Mutating an antibody Fv against a PUA domain

The target is the PUA domain of Thermoplasma acidophilum tRNA-guanine(15) transglycosylase: AMRVTVSKESAEYNAKGYSVFFKFILGSDENIIAKNDVLVVDEDDVLAAVGKAMVSGRELREYTEGIAVKVHEGRD

The starting Fv, with heavy (H:) and light (L:) chains each numbered sequentially, is: VH: QITLKESGPTLVKPTQTLTLTCTFSGFSLSTSVFDVSWIRQPPGKALEWLASIHWRDRKYYNPSLKSRLTVTKDTSKNQVVLTMTNMDPVDTATYYCARQFYLPDVYWGQGTLVTVSS VL: DIQMTQSPSSLSTSVGDRVTITCRASQDIDKVLAWYQQKPGKAPKLLIYDATSLQSGVASRFSGSGSGTDFTFTISSLQPEDVATYFCQQILSNPYTFGQGTKLEIK

Folding the sequences together gives this model.
């Protein structure tokens, strides 16, 4: 499954269902395209949420402002 | 508990450089992913954003003031520092530092009034 | 830069009245908008985050609505302690711009 990796601090919020901001992204699978379903994971690959990527995998690593993944369901 | 406190001079003469320090307690700048902003408010007027420093050290400045502003972060002291050159009486304002986030984890300092006067 | 246009700039009304304040963003900011209350000599106090969510410890008479570019802040029944200036702020992208503020007074 395609992954977007966020800081642990962000993952705590994403697990509650809040969306992912670009500024918290640490990594992403290169093959992601916009509107793909993705797994939001922390630095230890622990699942926090599932959601829809707003941009490509490369853009997820390049942009610094705005919403990167619209979370549709958090783990908590 | 997370707190922010602004410190620096309260009276500055025209043309002098203002240096303000924001000291953080209750979280570490070295591991935090939140932006820190400087905001000012002249007496009776609207809030005006001045500068932000991103956790990956990217810096953003108010375009109308950019030539006068420098923001830096000292993670070892848990501090963010604003420098504003060539102060003028119109720069008299309360200066705030804030940790900003769209979720409820928003924290503001109490503010420090800086008066620019001969 | 994202500009925030807030209206009205001031409002004078009676205890018990419904108060409505609006902010319009110059571009789509999703729901990434906060509403603050500021009393003289104090830092702004967060009331509403994510456009619609009430901050812990804030009275239920305060509410927010909207997404995209048009946002509304409402006080359902004005109380004397609500005399203050109210601001919106977008926090989607730097610079995190503020509305001009609404000064609320009681007649």
């Amino acid at each position: 499954a395609m992954r977007v990796t966020v800081s642990k601090e962000s993952a705590e919020y994403n697990a509650k269902g809040y969306s992912v901001f670009f500024k918290f992204i640490l990594g992403s699978d290169e093959n992601i395209i916009a509107k793909n379903d993705v797994l939001v994971v922390d630095e230890d690959d622990v699942l926090a949420a599932v959601g829809k990527a707003m941009v490509s995998g490369r853009e997820l690593r390049e942009y610094t402002e705005g919403i990167a993944v619209k979370v549709h369901e958090g783990r908590d | 508990q997370i707190t922010l406190k602004e410190s620096g001079p309260t009276l500055v003469k025209p043309t002098q450089t203002l240096t303000l320090t924001c000291t953080f307690s209750g979280f570490s700048l070295s591991t935090s992913v939140f932006d820190v902003s400087w905001i000012r408010q002249p007496p009776g007027k609207a809030l005006e954003w001045l500068a932000s420093i991103h956790w990956r050290d990217r810096k953003y400045y108010n375009p109308s003031l950019k030539s006068r502003l420098t923001v830096t972060k000292d993670t070892s002291k848990n501090q963010v520092v604003l420098t504003m050159t060539n102060m003028d009486p119109v720069d008299t304002a309360t200066y705030y530092c804030a940790r900003q986030f769209y979720l409820p984890d928003v924290y503001w300092g109490q503010g420090t009034l800086v008066t620019v006067s001969s | 830069d994202i500009q925030m246009t807030q209206s009205p700039s001031s409002l004078s009304t009676s205890v018990g009245d419904r108060v409505t304040i609006t902010c319009r963003a110059s571009q789509d900011i999703d729901k990434v908008l906060a509403w603050y209350q500021q009393k003289p000599g104090k830092a702004p106090k967060l009331l509403i985050y994510d456009a619609t969510s009430l901050q812990s410890g804030v009275a239920s008479r305060f509410s927010g609505s909207g997404s995209g570019t048009d946002f509304t802040f409402t006080i359902s029944s004005l109380q004397p302690e609500d005399v203050a200036t109210y601001f919106c702020q977008q926090i989607l992208s730097n610079p995190y711009t503020f509305g001009q503020g609404t000064k609320l007074e009681i007649k």

Every structure and binding outcome here comes from computation, not from experiment.

Round 1 combines H:D35M, H:Y60K and L:S93Y. H:Asp35 forms a salt bridge with the target's Lys23, while H:Tyr60 hydrogen-bonds to its Glu65 and L:Ser93 rests against that same glutamate. The variant is predicted to bind worse and is dropped. It has no reliable pose, but methionine cannot pair with the lysine's charge, a plausible cost.

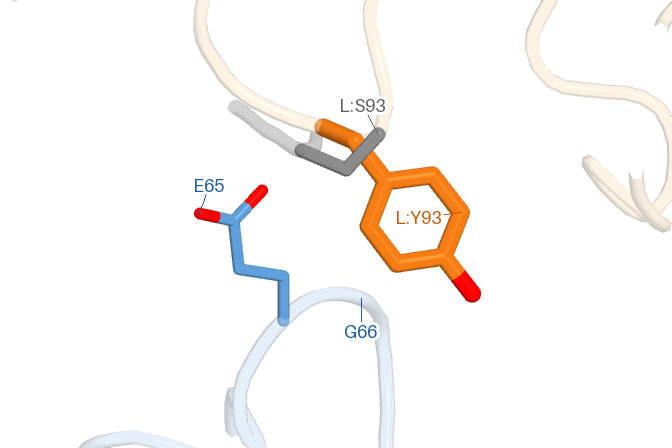
L:S93Y beside target Glu65 and Gly66, with the old side chain gray, the new one orange and target residues blue. Each close-up shows one of several predicted models, with close polar atoms joined by dashes; the discussion ignores those that don't recur across predictions.

Round 2 makes H:F101P and H:L103V in CDR-H3, plus L:N94S. H:Phe101 lies against target Tyr13 and Phe24, H:Leu103 against Tyr13 and Tyr18, and the L:Asn94 backbone bonds to Glu65. Predicted to bind far better, this becomes the working design. The proline makes no lasting contact, but H:Val103 now covers Glu9, Tyr13 and Phe24, H:Arg99 pairs with Glu9, and L:Ser94 adds a side-chain hydrogen bond to Glu65. A reseated loop and the added bond may both contribute.

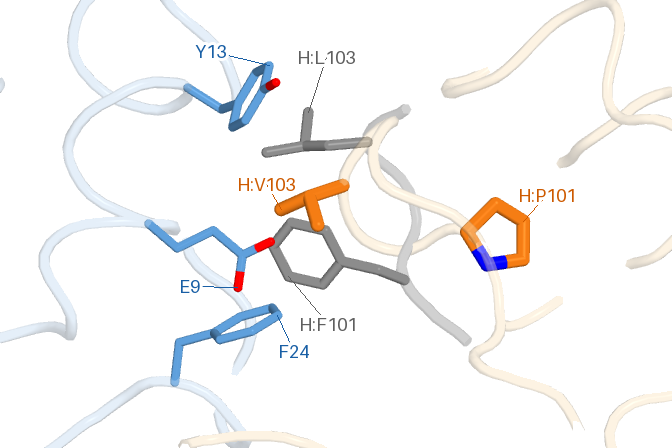
H:L103V and H:F101P near target Glu9, Tyr13 and Phe24, with the old binder laid onto the new pose.

Round 3 tries H:R56N, L:I91L and L:S93E. H:Arg56 bonds to the target's Leu26 backbone, L:Ile91 has no regular partner, and L:Ser93 grazes Glu65. Predicted binding is far worse, so the working design stays. H:Asn56 loses contact, H:Trp55 loses its bond to the Lys23 backbone, and L:Glu93 sits against Glu65, where like charges probably repel.

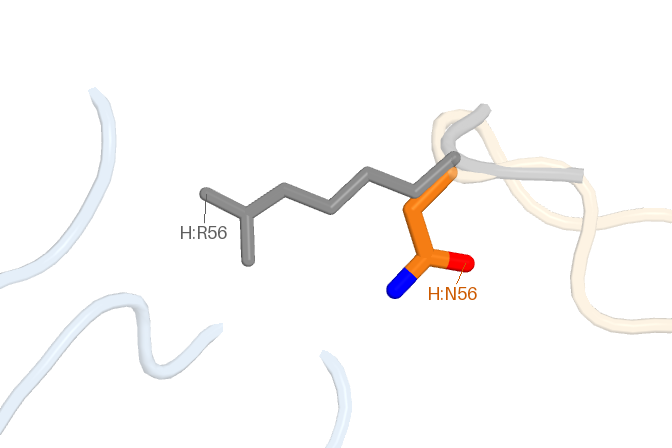
H:R56N, with the old binder laid onto the new pose and no target residue close enough to draw.

Round 4 joins H:R56N with H:Y60H and L:Y49F. Alongside the arginine's bond to Leu26, H:Tyr60 bonds to target Thr64 and touches Glu65, and the framework residue L:Tyr49 leans on Tyr18. This combination is predicted to bind better and is carried forward. H:His60 hydrogen-bonds to both Thr64 and Glu65, suggesting that a compact polar ring suits this loop, and L:Phe49 keeps the Tyr18 contact. H:Asn56 again sits idle, so the arginine's bond looks dispensable.

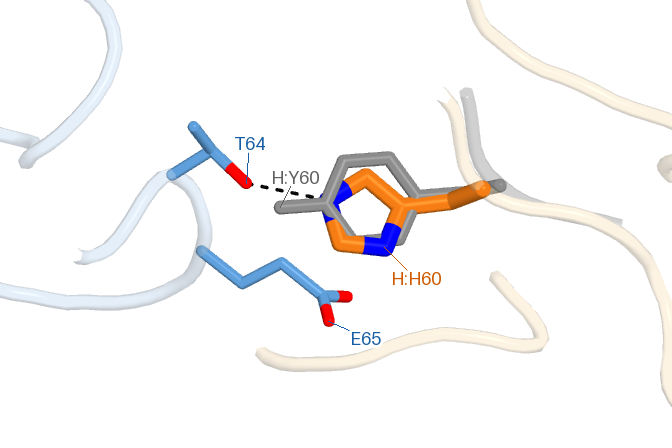
H:Y60H with target Thr64 and Glu65.

Round 5 introduces H:D35R, L:F49M and L:Y96F. The old residues respectively pair with target Lys23, touch Tyr18 and hydrogen-bond to Glu65. The result is predicted to bind far worse and is discarded. No dependable pose emerges, though arginine would face a positive lysine and phenylalanine lacks the hydroxyl that reaches Glu65.

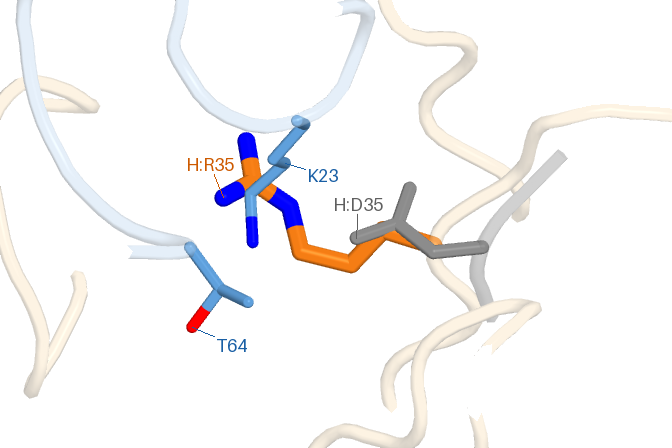
H:D35R laid onto the earlier pose, near target Lys23 and Thr64.

In round 6 the mutations are H:V33L, H:V103H and L:D30Y. H:Val33 contacts target Ser7, Phe24 and Leu26; H:Val103 contacts Glu9, Tyr13 and Phe24; L:Asp30 touches Ile67 and pairs with Lys70. Binding is predicted to be far worse, and none is kept. The pose is unresolved, but larger side chains might crowd Phe24, and tyrosine gives up the salt bridge.

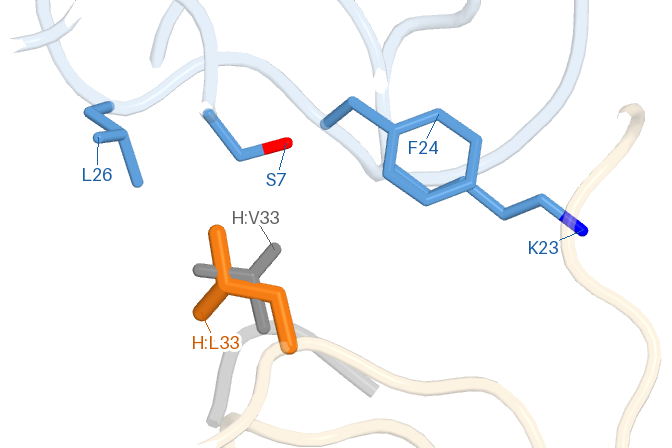
H:V33L among target Ser7, Lys23, Phe24 and Leu26.

Round 7 brings H:Y102N, L:F49P and L:L92V. H:Tyr102 spans target Phe21, Lys23 and Phe24, L:Phe49 meets Tyr18, and L:Leu92 lies against Gly66, bonded backbone to backbone. The variant, predicted to bind worse, is set aside. H:Asn102 turns to Ser10 and Tyr13, the proline only brushes Tyr18, and L:Val92 retains just the backbone bond. Thinner hydrophobic packing is a likely cause.

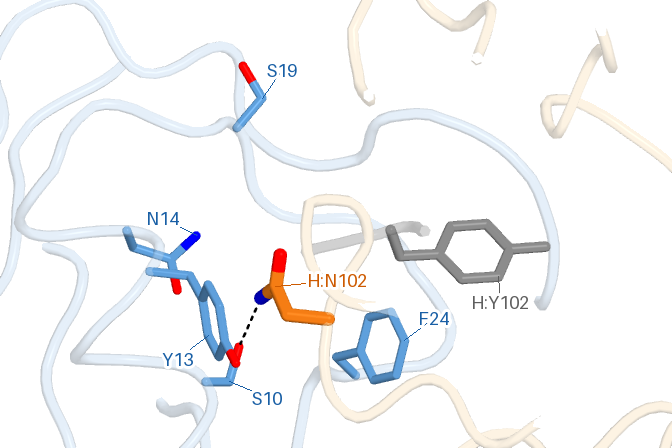
H:Y102N near target Ser10, Tyr13, Asn14, Ser19 and Phe24, with the old binder laid onto the new pose.

Round 8 tests H:D35N, L:D50S and L:Y96W, at residues that respectively pair with target Lys23, touch Tyr18 and bond to Glu65. It is predicted to bind far worse, leaving the working design unchanged. There is no trustworthy pose to inspect. Asparagine keeps aspartate's size without its charge, which again hints at the salt bridge, although the bulky tryptophan could also be responsible.

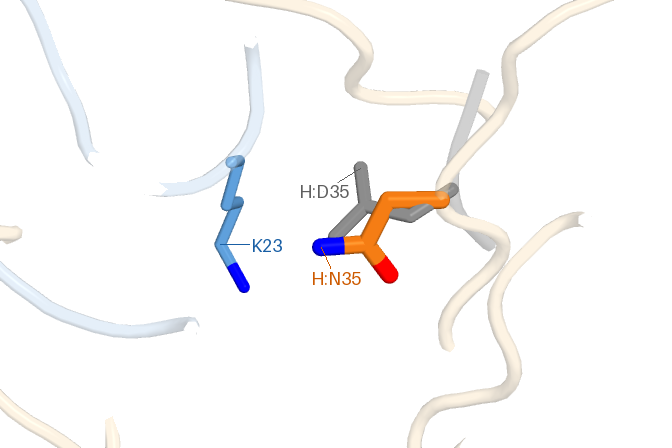
H:D35N laid onto the earlier pose, beside target Lys23.

Round 9 makes H:D35E, H:P104F and L:I91L. H:Asp35 holds target Lys23, H:Pro104 rests on Tyr13, and L:Ile91 makes no persistent contact. This one is predicted to bind better and becomes the working design. H:Glu35 preserves the salt bridge, H:Phe104 reaches Phe21, and L:Leu91 stays off the target. H:Pro101 picks up Glu9 and H:Tyr102 picks up Ser10 and Tyr13, while H:Arg99 releases Glu9. Added aromatic packing with the charge conserved may explain the gain, though no mutation is tested alone.

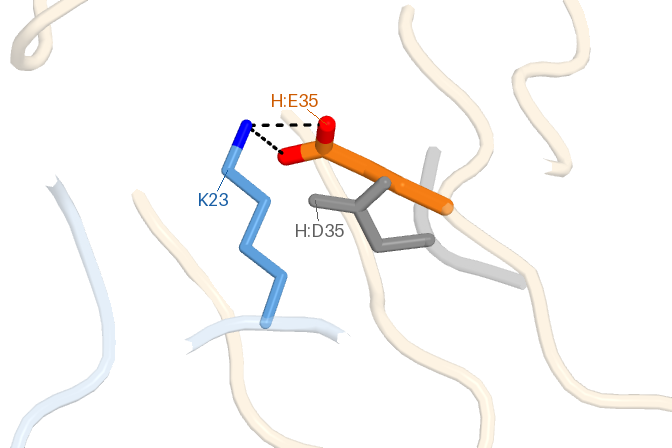
H:D35E with target Lys23.

Round 10 applies H:F104P, H:D105L and L:F49S. H:Phe104 touches target Phe21, H:Asp105 hydrogen-bonds to Tyr13, and L:Phe49 touches Tyr18. The prediction is far worse binding, so all three are dropped. None of the replacements holds a contact, and L:Leu92 lets go of Gly66. Giving up these contacts with the target's aromatic rings is probably costly.

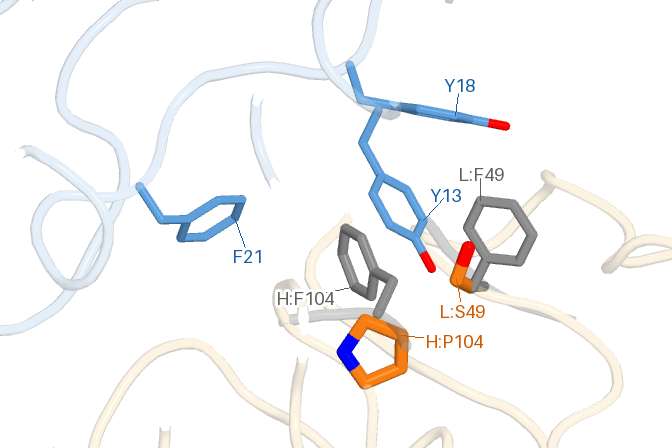
L:F49S and H:F104P with target Tyr13, Tyr18 and Phe21.

Round 11 combines H:H60W, H:Y102K and L:F49M. H:His60 engages target Thr64 and Glu65, H:Tyr102 lies among Ser10, Tyr13 and Phe21 and bonds to the Ser19 backbone, and L:Phe49 meets Tyr18. Predicted to bind far worse, the set is not kept. Its placement is uncertain, but tryptophan may be too large, and the flexible lysine and methionine may substitute poorly for flat rings.

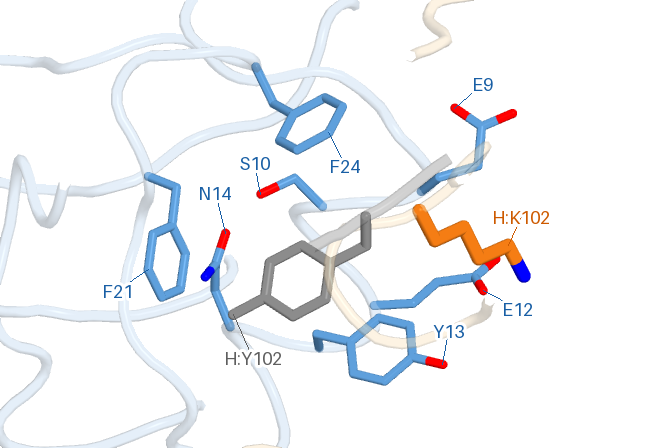
H:Y102K laid onto the earlier pose, among target Glu9, Ser10, Glu12, Tyr13, Asn14, Phe21 and Phe24.

Round 12 changes the light chain with L:S53I, L:L92E and L:S93G. L:Ser53 bonds to target Tyr18, L:Leu92 lies along Gly66 and Ile67, and L:Ser93 skims Glu65. This variant is predicted to bind far worse and is dropped. With no firm pose, one can only suspect the lost hydroxyl, an acid placed near Glu65, or a loop loosened by glycine.

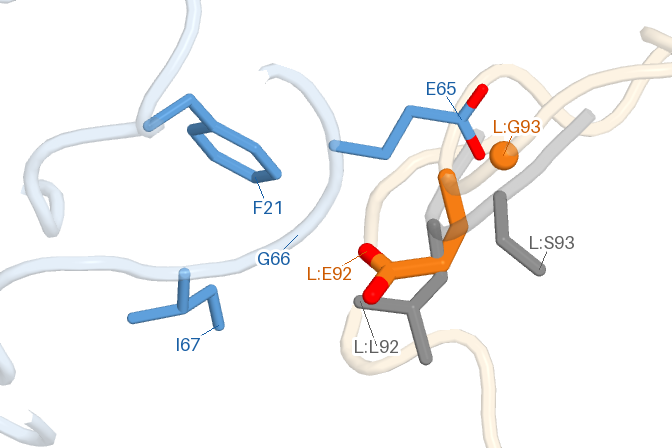
L:L92E and L:S93G with target Phe21, Glu65, Gly66 and Ile67.

Round 13 tries H:R58N, H:D105A and L:L92H. H:Arg58 bonds to the target's Glu62 backbone and touches Thr64, H:Asp105 bonds to Tyr13, and L:Leu92 to Gly66. Predicted binding is worse, and the working design stands. Alanine loses contact, while asparagine and histidine only graze Thr64 and Glu65 respectively. The missing hydrogen bonds plausibly account for the decline.

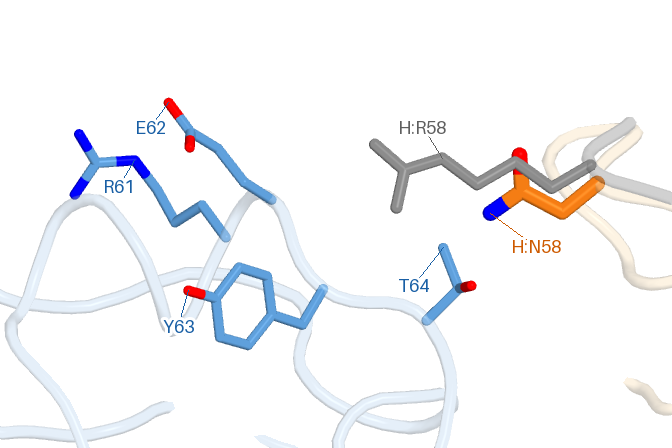
H:R58N beside target Arg61, Glu62, Tyr63 and Thr64.

Round 14 restores starting residues through H:P101F, L:F49Y and L:S94N. H:Pro101 touches target Glu9, L:Phe49 touches Tyr18, and L:Ser94 bonds to Glu65. The reversion is predicted to bind far worse and is discarded. H:Phe101 and L:Asn94 both make ample contact, so local interactions explain little. L:Tyr49 nearly loses Tyr18 and H:Phe104 leaves Phe21, perhaps reflecting a shifted fit.

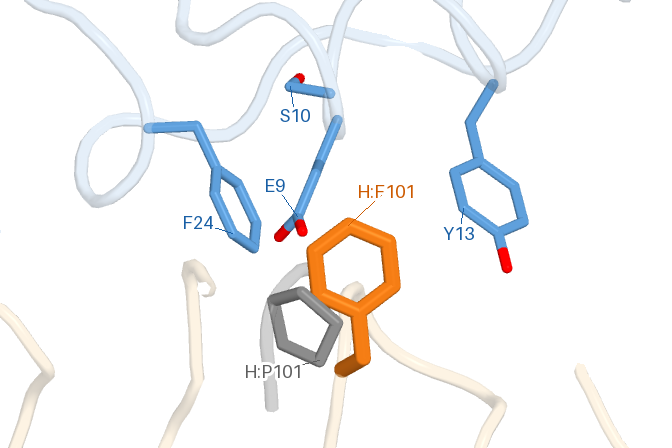
H:P101F with target Glu9, Ser10, Tyr13 and Phe24.

Round 15 makes H:Y102S, H:D105Y and L:F49W. H:Tyr102 engages target Ser10, Tyr13, Ser19 and Phe21, H:Asp105 bonds to Tyr13, and L:Phe49 meets Tyr18. The variant is predicted to bind far worse and goes no further. Tryptophan reaches Lys16 and Tyr18, and serine touches Tyr13 and Tyr18, but H:Tyr105 finds no partner. Both H:Ser102 and H:Phe104 miss Phe21, which probably outweighs the new contacts.

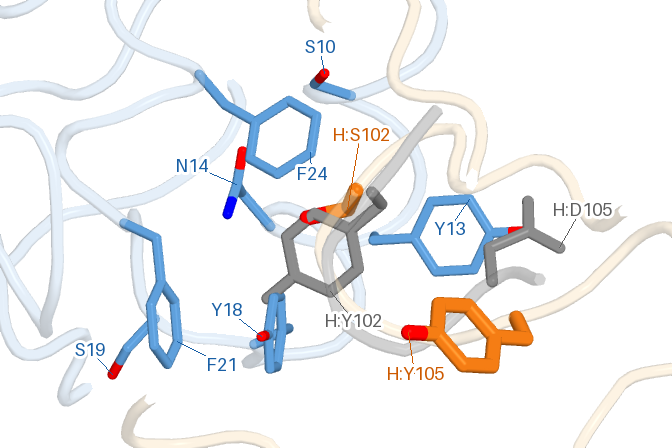
H:Y102S and H:D105Y among target Ser10, Tyr13, Asn14, Tyr18, Ser19, Phe21 and Phe24.

Round 16 introduces H:P101Y, H:D105V and L:Y96D. H:Pro101 touches target Glu9, H:Asp105 bonds to Tyr13, and L:Tyr96 bonds to Lys23 and Glu65. It is predicted to bind worse and is not adopted. H:Tyr101 contacts Glu9 and Tyr13 and bonds to Glu12, but the other two replacements disengage and H:Phe104 leaves Phe21, apparently a poor trade.

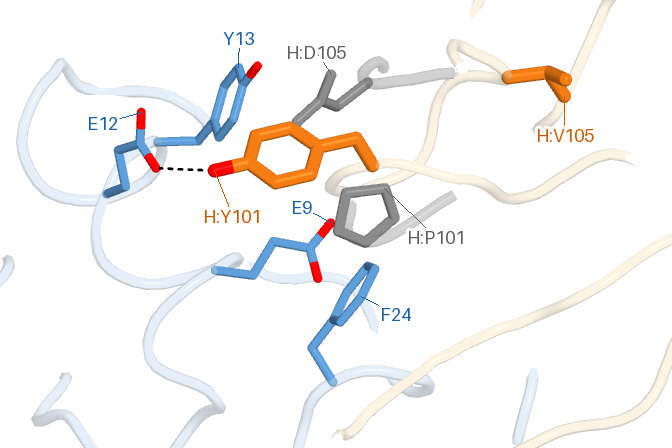
H:P101Y and H:D105V with target Glu9, Glu12, Tyr13 and Phe24.

The best design is that of round 9, which has a confidently modelled interface and is predicted to bind far better than the start. It carries H:D35E, H:R56N, H:Y60H, H:F101P, H:L103V, H:P104F, L:Y49F, L:I91L and L:N94S.

Its sequence is: VH: QITLKESGPTLVKPTQTLTLTCTFSGFSLSTSVFEVSWIRQPPGKALEWLASIHWNDRKHYNPSLKSRLTVTKDTSKNQVVLTMTNMDPVDTATYYCARQPYVFDVYWGQGTLVTVSS VL: DIQMTQSPSSLSTSVGDRVTITCRASQDIDKVLAWYQQKPGKAPKLLIFDATSLQSGVASRFSGSGSGTDFTFTISSLQPEDVATYFCQQLLSSPYTFGQGTKLEIK

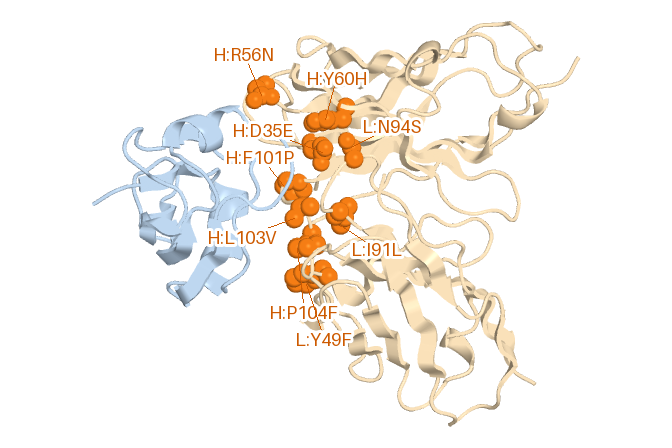
The final complex, with the target pale blue, the binder pale orange and side chains that differ from the start as orange spheres.

Because the mutations come in groups, preferences at single positions remain inferences. The predictions favor an acid at H:35 facing target Lys23, with L:Asp30 retained opposite Lys70. For the target's aromatic patch, they favor compact H:Pro101 and H:Val103 alongside rings at H:102 and H:104 that cover Phe21, with H:Asp105 bonding to Tyr13 and L:Phe49 against Tyr18. Along the target loop from Thr64 to Ile67, they favor hydrogen-bonding side chains at H:His60, L:Ser94 and L:Tyr96, flanked by H:Arg58 and a hydrophobic L:Leu92 whose backbone bonds to Gly66. They disfavor neutral or positive residues at H:35, acids in CDR-L3 near Glu65, nonaromatic residues at H:102 or L:49, and replacement of H:Asp105 or L:Tyr96.